Substitutions in a minibinder against a DUF2531 protein

The target is a DUF2531 domain-containing protein from Enterobacterales. Its binding site consists largely of loops, with some strand and helix, and presents basic, acidic and aromatic side chains.

Target sequence: MKKRAILTIATIGYLSYLQLFASQNLPMPSAQAEPLINPHLGTLCKAAAAISFGRNFKIMQLDKVDEQGVAWVHYLRPSDHSRWAVRCRLQGDRVIWMSDNPDSSGRWRDGPEDEKLTWQIRNDKLTMKLTYPDGSGDEQTFRLE

Starting design, a 69-residue minibinder: NKLTKKEKKAVLKKLEHANDYLIEVKLELRDVLYDYGGELSKKQIKAIKKALKKIYKAIKAVRKAMKEV

A model of the two together, with the target as the first chain:
């Protein structure tokens, strides 16, 4: 990423950068350039859709990951090729999703009665766990590339 | 009593649709709780949550049936 601060290794640019974060009560950014978006978000969204809708991970297609940290995934239903779409964002170890289909409510599924999708990555494996409010659920493991 | 390849496709298509319909019912009932939960009685909320619990079991059963085809 091109840093405005490089142009201003001079004190003025750096001080203005710090004042912006302090005046907005935002967390102080790291001293090193770090990604604002989890690099696995696209794959996490595909896995979340696969387990939520009972579809094969391989048919999930990532359309984009936007600057707000939202992944956009769709798949074509095998029987009739209808388009089914979701958006995902991360909240800690959770994937929060929203239907992106035209007739859906369009709300983020983050309420206390919504199922929880939790993820864990170890080495080259992603585990996605779906937990319904009654404690029952499902779990699937996916290989990372 | 094995199904032919064509019959397996037809069964999987119907089970796929059943899975999708159950998910839609799940989402509708949750939207009732989300949108109207503050106005529902405790009896109404309990009845809807009981229905949801049965729907979770039905989804799992349909997905198991799909795997067994």
């Amino acid at each position: 990423m091109k840093k405005r601060a490089i142009l201003t290794i001079a004190t003025i640019g750096y001080l203005s950068y710090l004042q912006l974060f302090a005046s907005q009560n935002l967390p102080m950014p790291s001293a090193q350039a770090e990604p604002l978006i989890n690099p696995h978000l696209g794959t996490l969204c595909k896995a979340a859709a696969a387990i939520s809708f009972g579809r094969n991970f391989k048919i999930m297609q990532l359309d984009k990951v936007d600057e707000q940290g939202v992944a956009w995934v769709h798949y074509l239903r095998p029987s009739d090729h209808s388009r089914w779409a979701v958006r995902c964002r991360l909240q800690g170890d959770r994937v929060i999703w929203m239907s992106d289909n035209p007739d859906s409510s369009g709300r983020w599924r983050d309420g206390p009665e919504d199922e929880k999708l939790t993820w864990q990555i170890r080495n080259d494996k992603l585990t996605m766990k779906l937990t319904y409010p009654d404690g029952s659920g499902d779990e699937q493991t996916f290989r990372l590339e | 009593n094995k199904l032919t390849k064509k019959e397996k496709k037809a069964v999987l298509k119907k089970l796929e649709h059943a899975n999708d319909y159950l998910i839609e019912v799940k989402l509708e009932l949750r939207d009732v709780l989300y949108d109207y939960g503050g106005e529902l009685s405790k009896k109404q909320i309990k009845a809807i949550k009981k229905a949801l619990k049965k729907i979770y079991k039905a989804i799992k059963a349909v997905r198991k049936a799909m795997k067994e085809v």

All structures and binding effects described here are computed, not measured. The binder meets the target with helix 1 and helix 2. Each candidate is made from the parent sequence, meaning the best design so far. Target residues are labelled as such, and all others belong to the binder.

Relative to the starting design, Asp20→Gly, Arg30→Phe and Asp31→Pro make the predicted interaction much weaker. These helix 1 positions lose their salt bridges: Asp20 to target Arg55 and Arg77, Arg30 to target Glu115, and Asp31 to target Arg107 and Arg109. The candidate has no reliable placement on the target. Glycine and proline may also destabilize the helix.

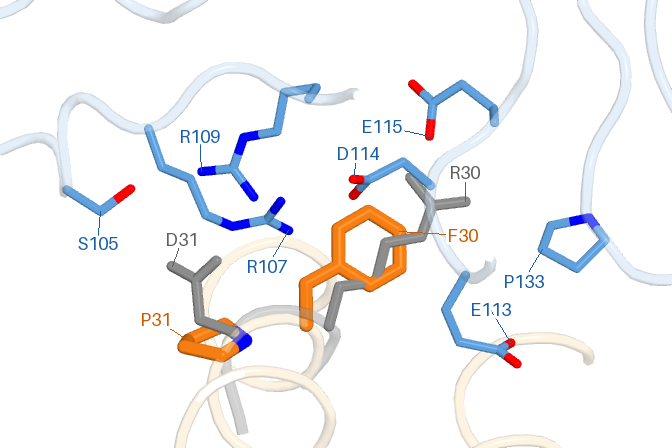
Arg30→Phe and Asp31→Pro laid onto the parent's pose near target Arg107, Arg109 and Glu115, with old side chains gray, new ones orange and target residues blue. The close-ups each come from a single predicted structure, whose polar contacts are dashed; the discussion ignores those that don't recur across predictions.

In our computational screen, Glu16→Ser, Asp20→Asn and Tyr34→Arg are predicted to weaken binding greatly. No dependable complex emerges. In the parent, both acids pair with target Arg55, and Tyr34 rests against target Arg107. Removing negative charge and adding positive charge probably suits these arginines poorly.

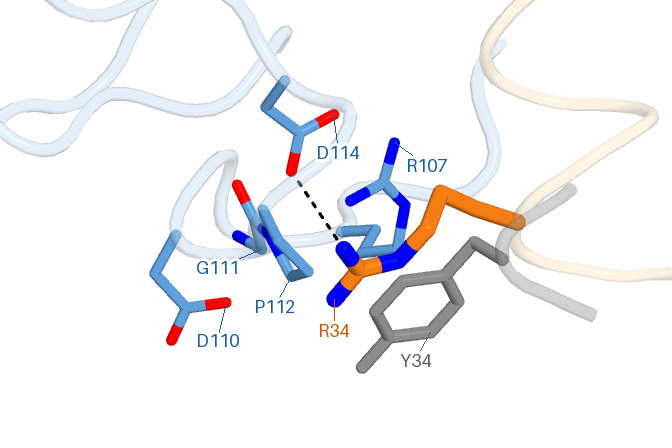
Tyr34→Arg near target Arg107, Asp110 and Gly111.

Leu33→Ile, Lys53→Arg and Tyr56→Phe make predicted binding much weaker. In the parent, Leu33 touches target Glu113, while on helix 2 Lys53 meets target Asp134 and Tyr56 lies against target Tyr132, Pro133 and Asp134. The candidate's binding geometry is uncertain, so contacts cannot explain why such conservative changes cost so much.

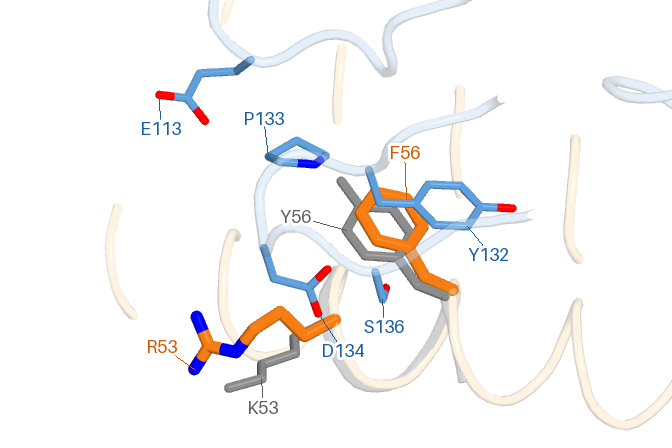
Tyr56→Phe and Lys53→Arg beside target Tyr132, Pro133 and Asp134.

When Lys13→Asn, Leu33→His and Tyr56→Met enter the parent sequence, modelled binding is greatly weakened. Positions 13 and 33 keep their partners, target Ser79 and Glu113. Methionine retains target Tyr132 but loses target Pro133 and Asp134, suggesting that a broad ring covers this patch better than a flexible chain.

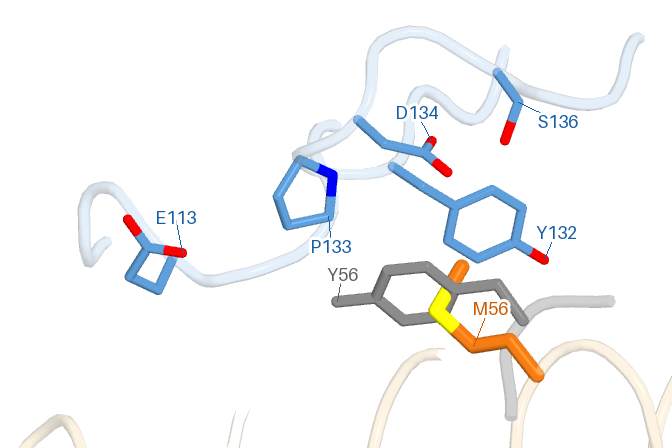
Tyr56→Met beside target Tyr132, Pro133 and Asp134.

Put simply, Lys26→Gly, Tyr56→Arg and Arg63→Lys are expected to make the binder stick less tightly. Glycine gives up the salt bridge to target Glu115, and Lys63 lacks arginine's hydrogen bonds to the backbone of target Ile51 and Ser52. Arg56 pairs with target Asp134, but apparently does not repay these losses.

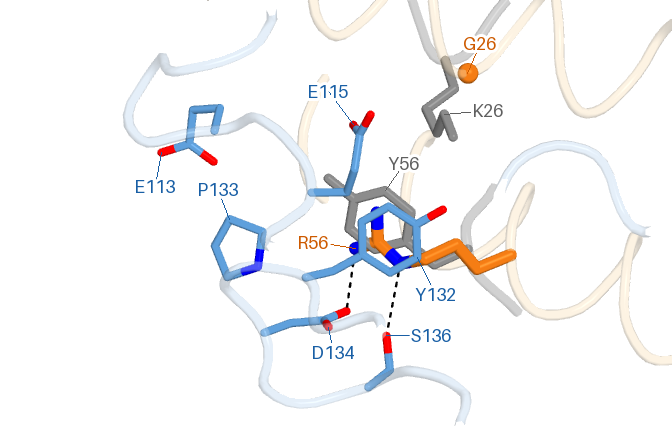
Tyr56→Arg and Lys26→Gly with target Glu115, Tyr132 and Asp134.

Relative to the parent sequence, His17→Phe, Tyr34→Lys and Ile59→Met make the computed interaction far weaker. Phenylalanine cannot keep histidine's hydrogen bond to target Ser79, and Lys34 places a positive charge beside target Arg107. Either could contribute. Position 59 only grazes target Tyr132, before and after.

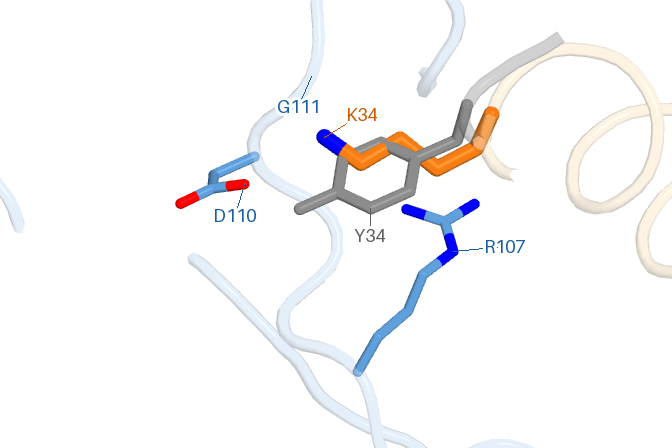
Tyr34→Lys near target Arg107, Asp110 and Gly111.

In the screen, Asp31→Glu and Ile59→Leu are predicted to weaken binding. Glutamate keeps the salt bridges to target Arg107 and Arg109 and adds a hydrogen bond to target Ser105, while position 59 remains marginal. However, Leu27 loses its packing against target Arg109, so the longer acid may disturb the neighbouring fit.

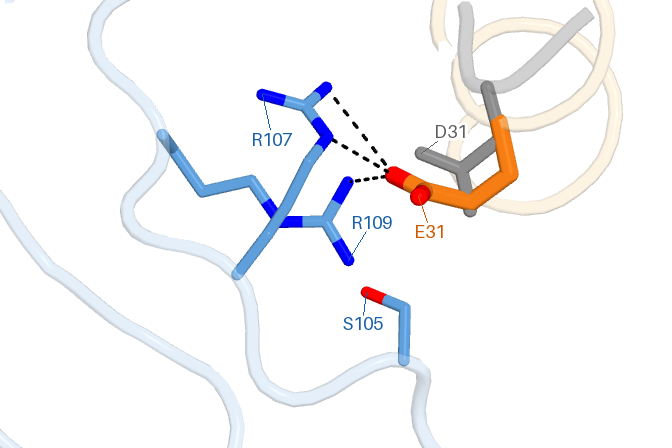
Asp31→Glu with target Ser105, Arg107 and Arg109.

Asp31→Ala, Leu33→Pro and Lys60→His make modelled binding weaker. Alanine drops the salt bridges to target Arg107 and Arg109, and proline loses contact with target Glu113 and may distort helix 1. A new hydrogen bond from His60 to the backbone of target Gly137 seems insufficient to compensate.

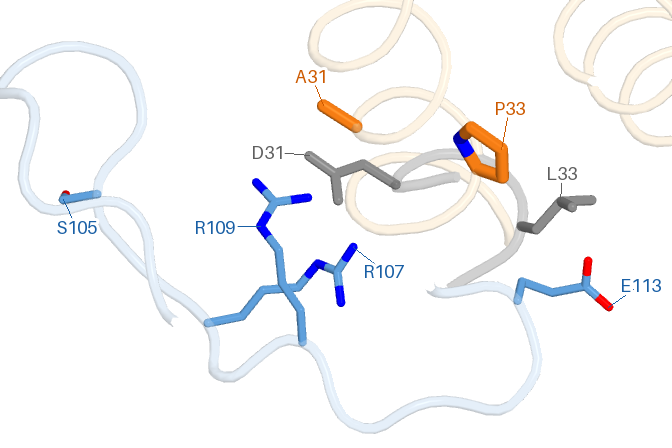
Asp31→Ala and Leu33→Pro near target Arg107, Arg109 and Glu113.

When Glu16→Trp and Tyr56→Thr are introduced, predicted binding falls sharply. Tryptophan lies against target Gly54 and Arg55, but sacrifices the salt bridge to that arginine and hydrogen bonding to target Ser79. The small Thr56 reaches only target Tyr132. Both helices probably lose some grip.

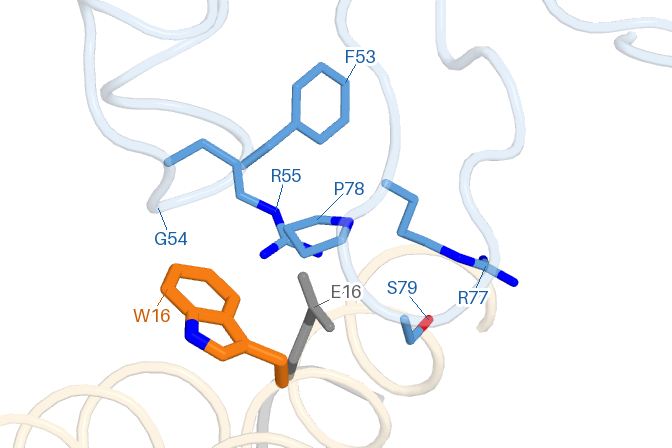
Glu16→Trp near target Gly54, Arg55, Arg77 and Ser79.

Put simply, Glu24→Leu and Lys49→Arg are expected to make the binder stick more tightly. Glu24 on helix 1 hardly reaches target Trp84, whereas leucine settles against it, plausibly because a nonpolar side chain suits the indole ring. Arg49 on helix 2 preserves the salt bridge to target Glu113, and His17 gains contact with target Arg77. Neither substitution is tested alone, and both pass into the parent sequence.

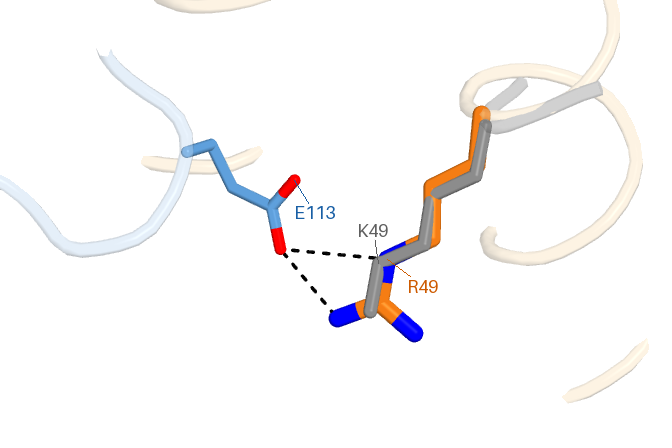
Lys49→Arg beside target Glu113.

Relative to this new parent, Leu27→Asp and Arg63→His make the predicted interaction much weaker. Leu27 sits against target Trp97 and Arg109, and aspartate trades that packing for a salt bridge to the arginine. His63 touches target Gly54 but loses the backbone hydrogen bonds. A charge pair may be a poor replacement for nonpolar contact at position 27.

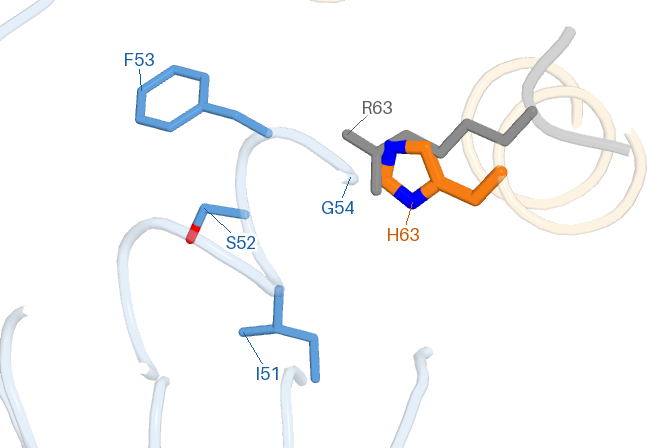
Arg63→His near target Ile51, Ser52 and Gly54.

In the screen, Leu27→Tyr and Arg63→Val are predicted to weaken binding severely. The candidate cannot be positioned with any certainty. Tyrosine may be too bulky for the space beside target Trp97 and Arg109, and valine's side chain cannot hydrogen bond to the target backbone.

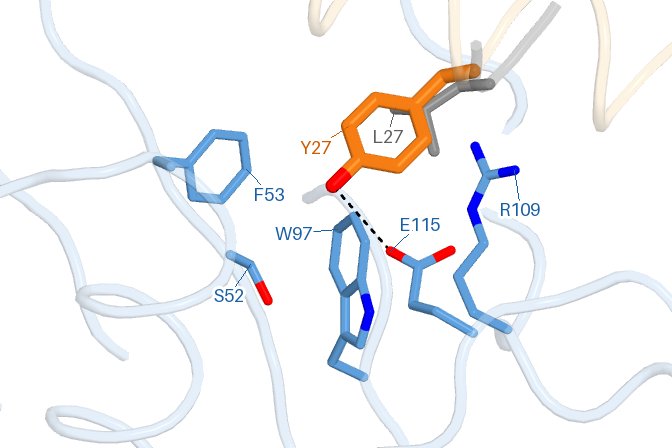
Leu27→Tyr near target Phe53, Trp97 and Arg109.

Tyr34→Ile and Arg63→Gln make computed binding far weaker. Isoleucine still touches target Arg107, with which Asp35 gains a salt bridge, but it offers no flat ring for the arginine to lie against. Gln63 loses the hydrogen bonds to target Ile51 and Ser52. This candidate alone cannot separate the two effects.

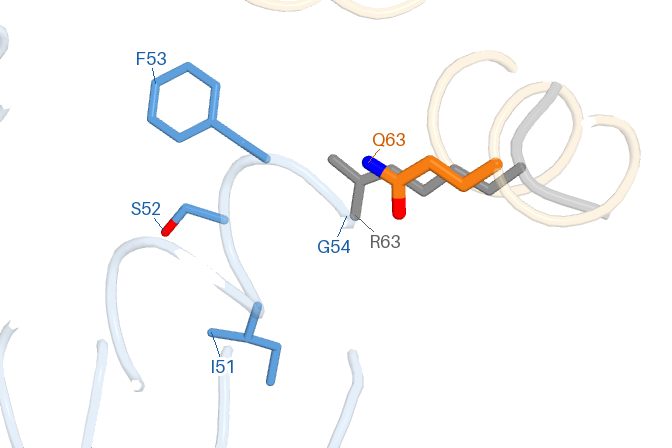
Arg63→Gln near target Ile51, Ser52 and Gly54.

When His17→Phe and Tyr34→Ile enter the parent sequence, modelled binding is greatly weakened. Phe17 touches target Arg77 and Asp80 but lacks histidine's hydrogen bonds to target Arg77 and Ser79. Ile34 again meets target Arg107, hinting that contact alone does not replace what tyrosine provides.

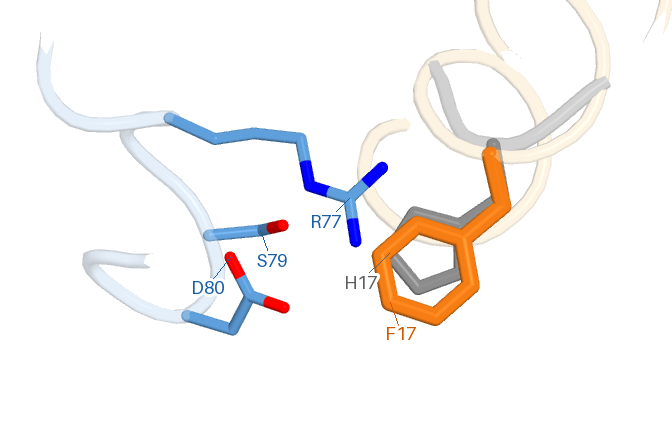
His17→Phe with target Arg77, Ser79 and Asp80.

In plain terms, Asn19→Asp, Asp20→Leu and Arg49→Ile are expected to loosen the binder's hold greatly. No trustworthy bound arrangement is found. In the parent, Asn19 hydrogen bonds to the backbone of target Phe53, Asp20 pairs with target Arg55 and Arg77, and Arg49 pairs with target Glu113. The replacements probably support none of these interactions.

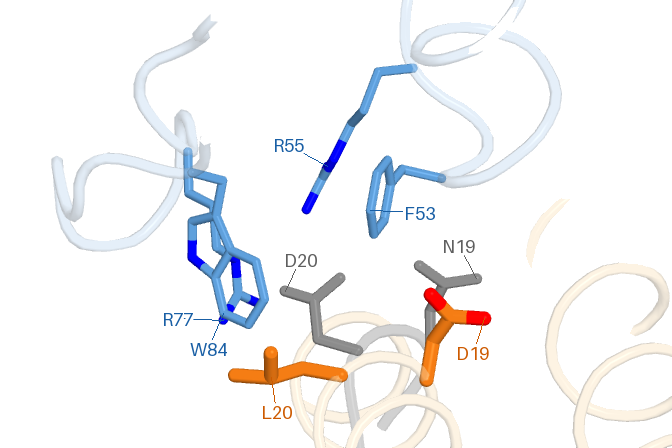
Asp20→Leu and Asn19→Asp near target Phe53, Arg55, Arg77 and Trp84.

Relative to the parent sequence, Leu33→Arg and Tyr34→Ile make the predicted interaction far weaker. Arg33 turns a packing contact with target Glu113 into a salt bridge, and Ile34 stays against target Arg107. Tyr34→Ile now accompanies a large loss alongside three different substitutions, which points to the missing tyrosine without proving it responsible.

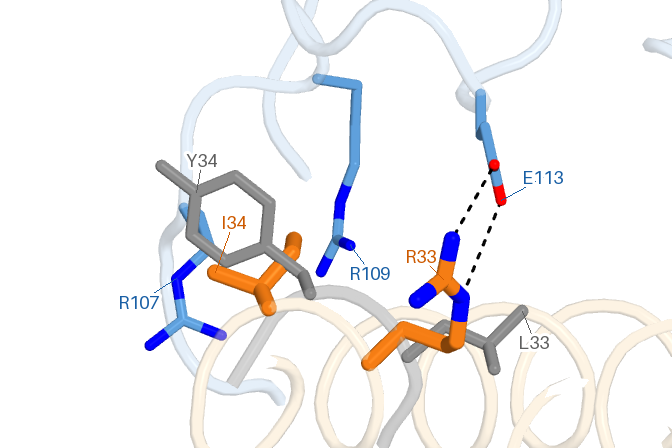
Tyr34→Ile and Leu33→Arg with target Arg107, Arg109 and Glu113.

In the screen, Arg30→Gln, Asp35→Asn and Arg63→Gln are predicted to strengthen binding. Gln30 gives up a salt bridge but hydrogen bonds to both target Arg109 and Glu115, keeping the bond to the backbone of target Glu113. A neutral amide may suit this spot between opposite charges. Asn35 makes no lasting contact and Gln63 only brushes the target, while Tyr34 gains contact with target Gly111. All three substitutions are carried forward and share the credit. The backbone hydrogen bonds made by Arg63 appear dispensable here.

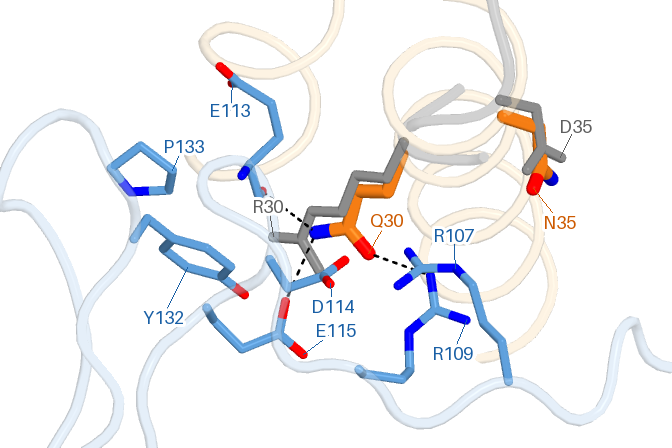
Arg30→Gln and Asp35→Asn near target Arg107, Arg109, Glu113 and Glu115.

Ala10→Glu, His17→Tyr and Ile59→Leu make essentially no difference to predicted binding. Positions 10 and 59 have little or no contact with the target. Tyr17 stays against target Arg77 without the hydrogen bond to target Ser79, suggesting that this bond is not essential. The parent sequence is retained.

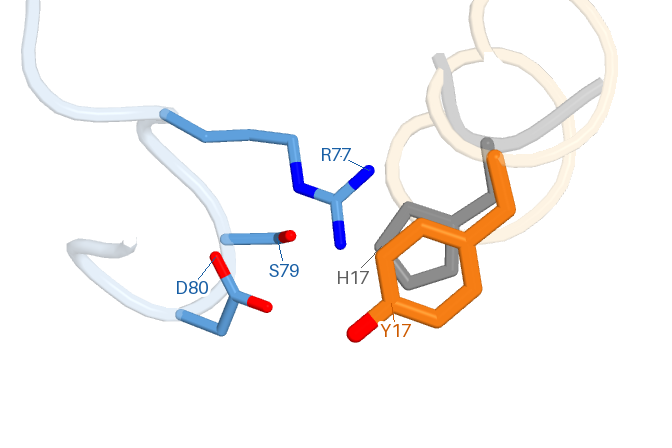
His17→Tyr with target Arg77, Ser79 and Asp80.

When Lys26→Gly, Leu27→Phe and Gln30→Phe are introduced, modelled binding is greatly weakened. How this candidate would sit is unresolved. It removes the side chains that bond to target Glu115, and its two rings may crowd the surface around target Trp97 and Arg109.

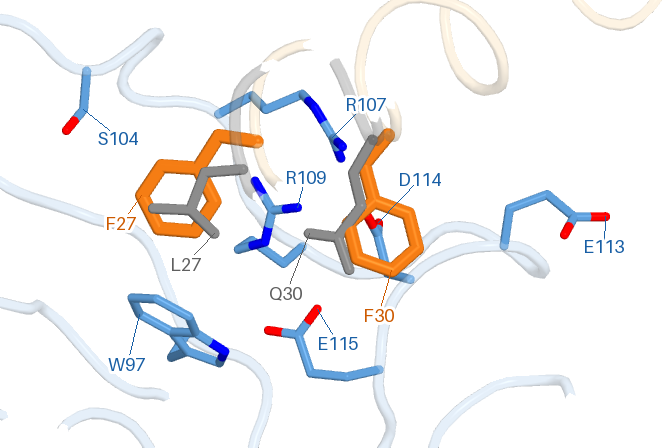
Gln30→Phe and Leu27→Phe near target Trp97, Arg109 and Glu115.

The best design overall carries Glu24→Leu, Arg30→Gln, Asp35→Asn, Lys49→Arg and Arg63→Gln. Its interface is modelled with confidence, and it is predicted to bind far better than the starting design.

Final sequence: NKLTKKEKKAVLKKLEHANDYLILVKLELQDVLYNYGGELSKKQIKAIRKALKKIYKAIKAVQKAMKEV

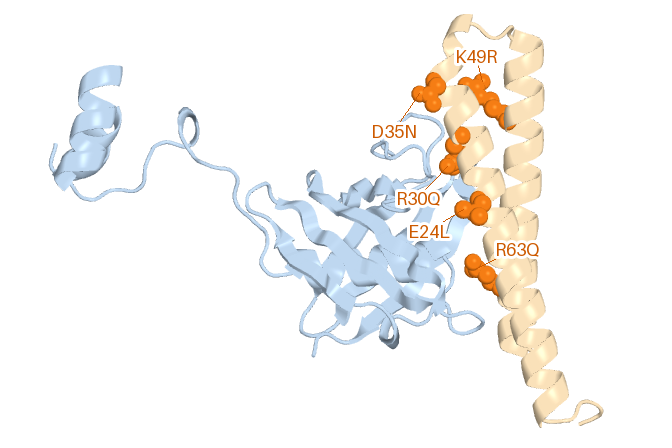
The final complex, with the target pale blue, the binder pale orange and side chains that differ from the start as orange spheres.

The predictions favor a binder whose helix 1 follows the target's changing chemistry, though each preference is inferred from grouped substitutions. Acidic Glu16 and Asp20 face target Arg55 and Arg77, and the short acid Asp31 faces target Arg107 and Arg109. Between them, aliphatic Ile23, Leu24 and Leu27 cover target Phe53, Trp84 and Trp97. A neutral amide at position 30 links target Arg109 and Glu115, while basic residues at 26 and, on helix 2, at 49 pair with target Glu115 and Glu113. Tyrosine is favored at 34, against target Arg107, and at 56, against target Tyr132 through Asp134.

The predictions disfavor removing those acids, replacing either tyrosine, putting a charge or an aromatic ring at 27, and introducing glycine or proline into helix 1. An added salt bridge is no assurance of better predicted binding, especially where it comes at the cost of packing.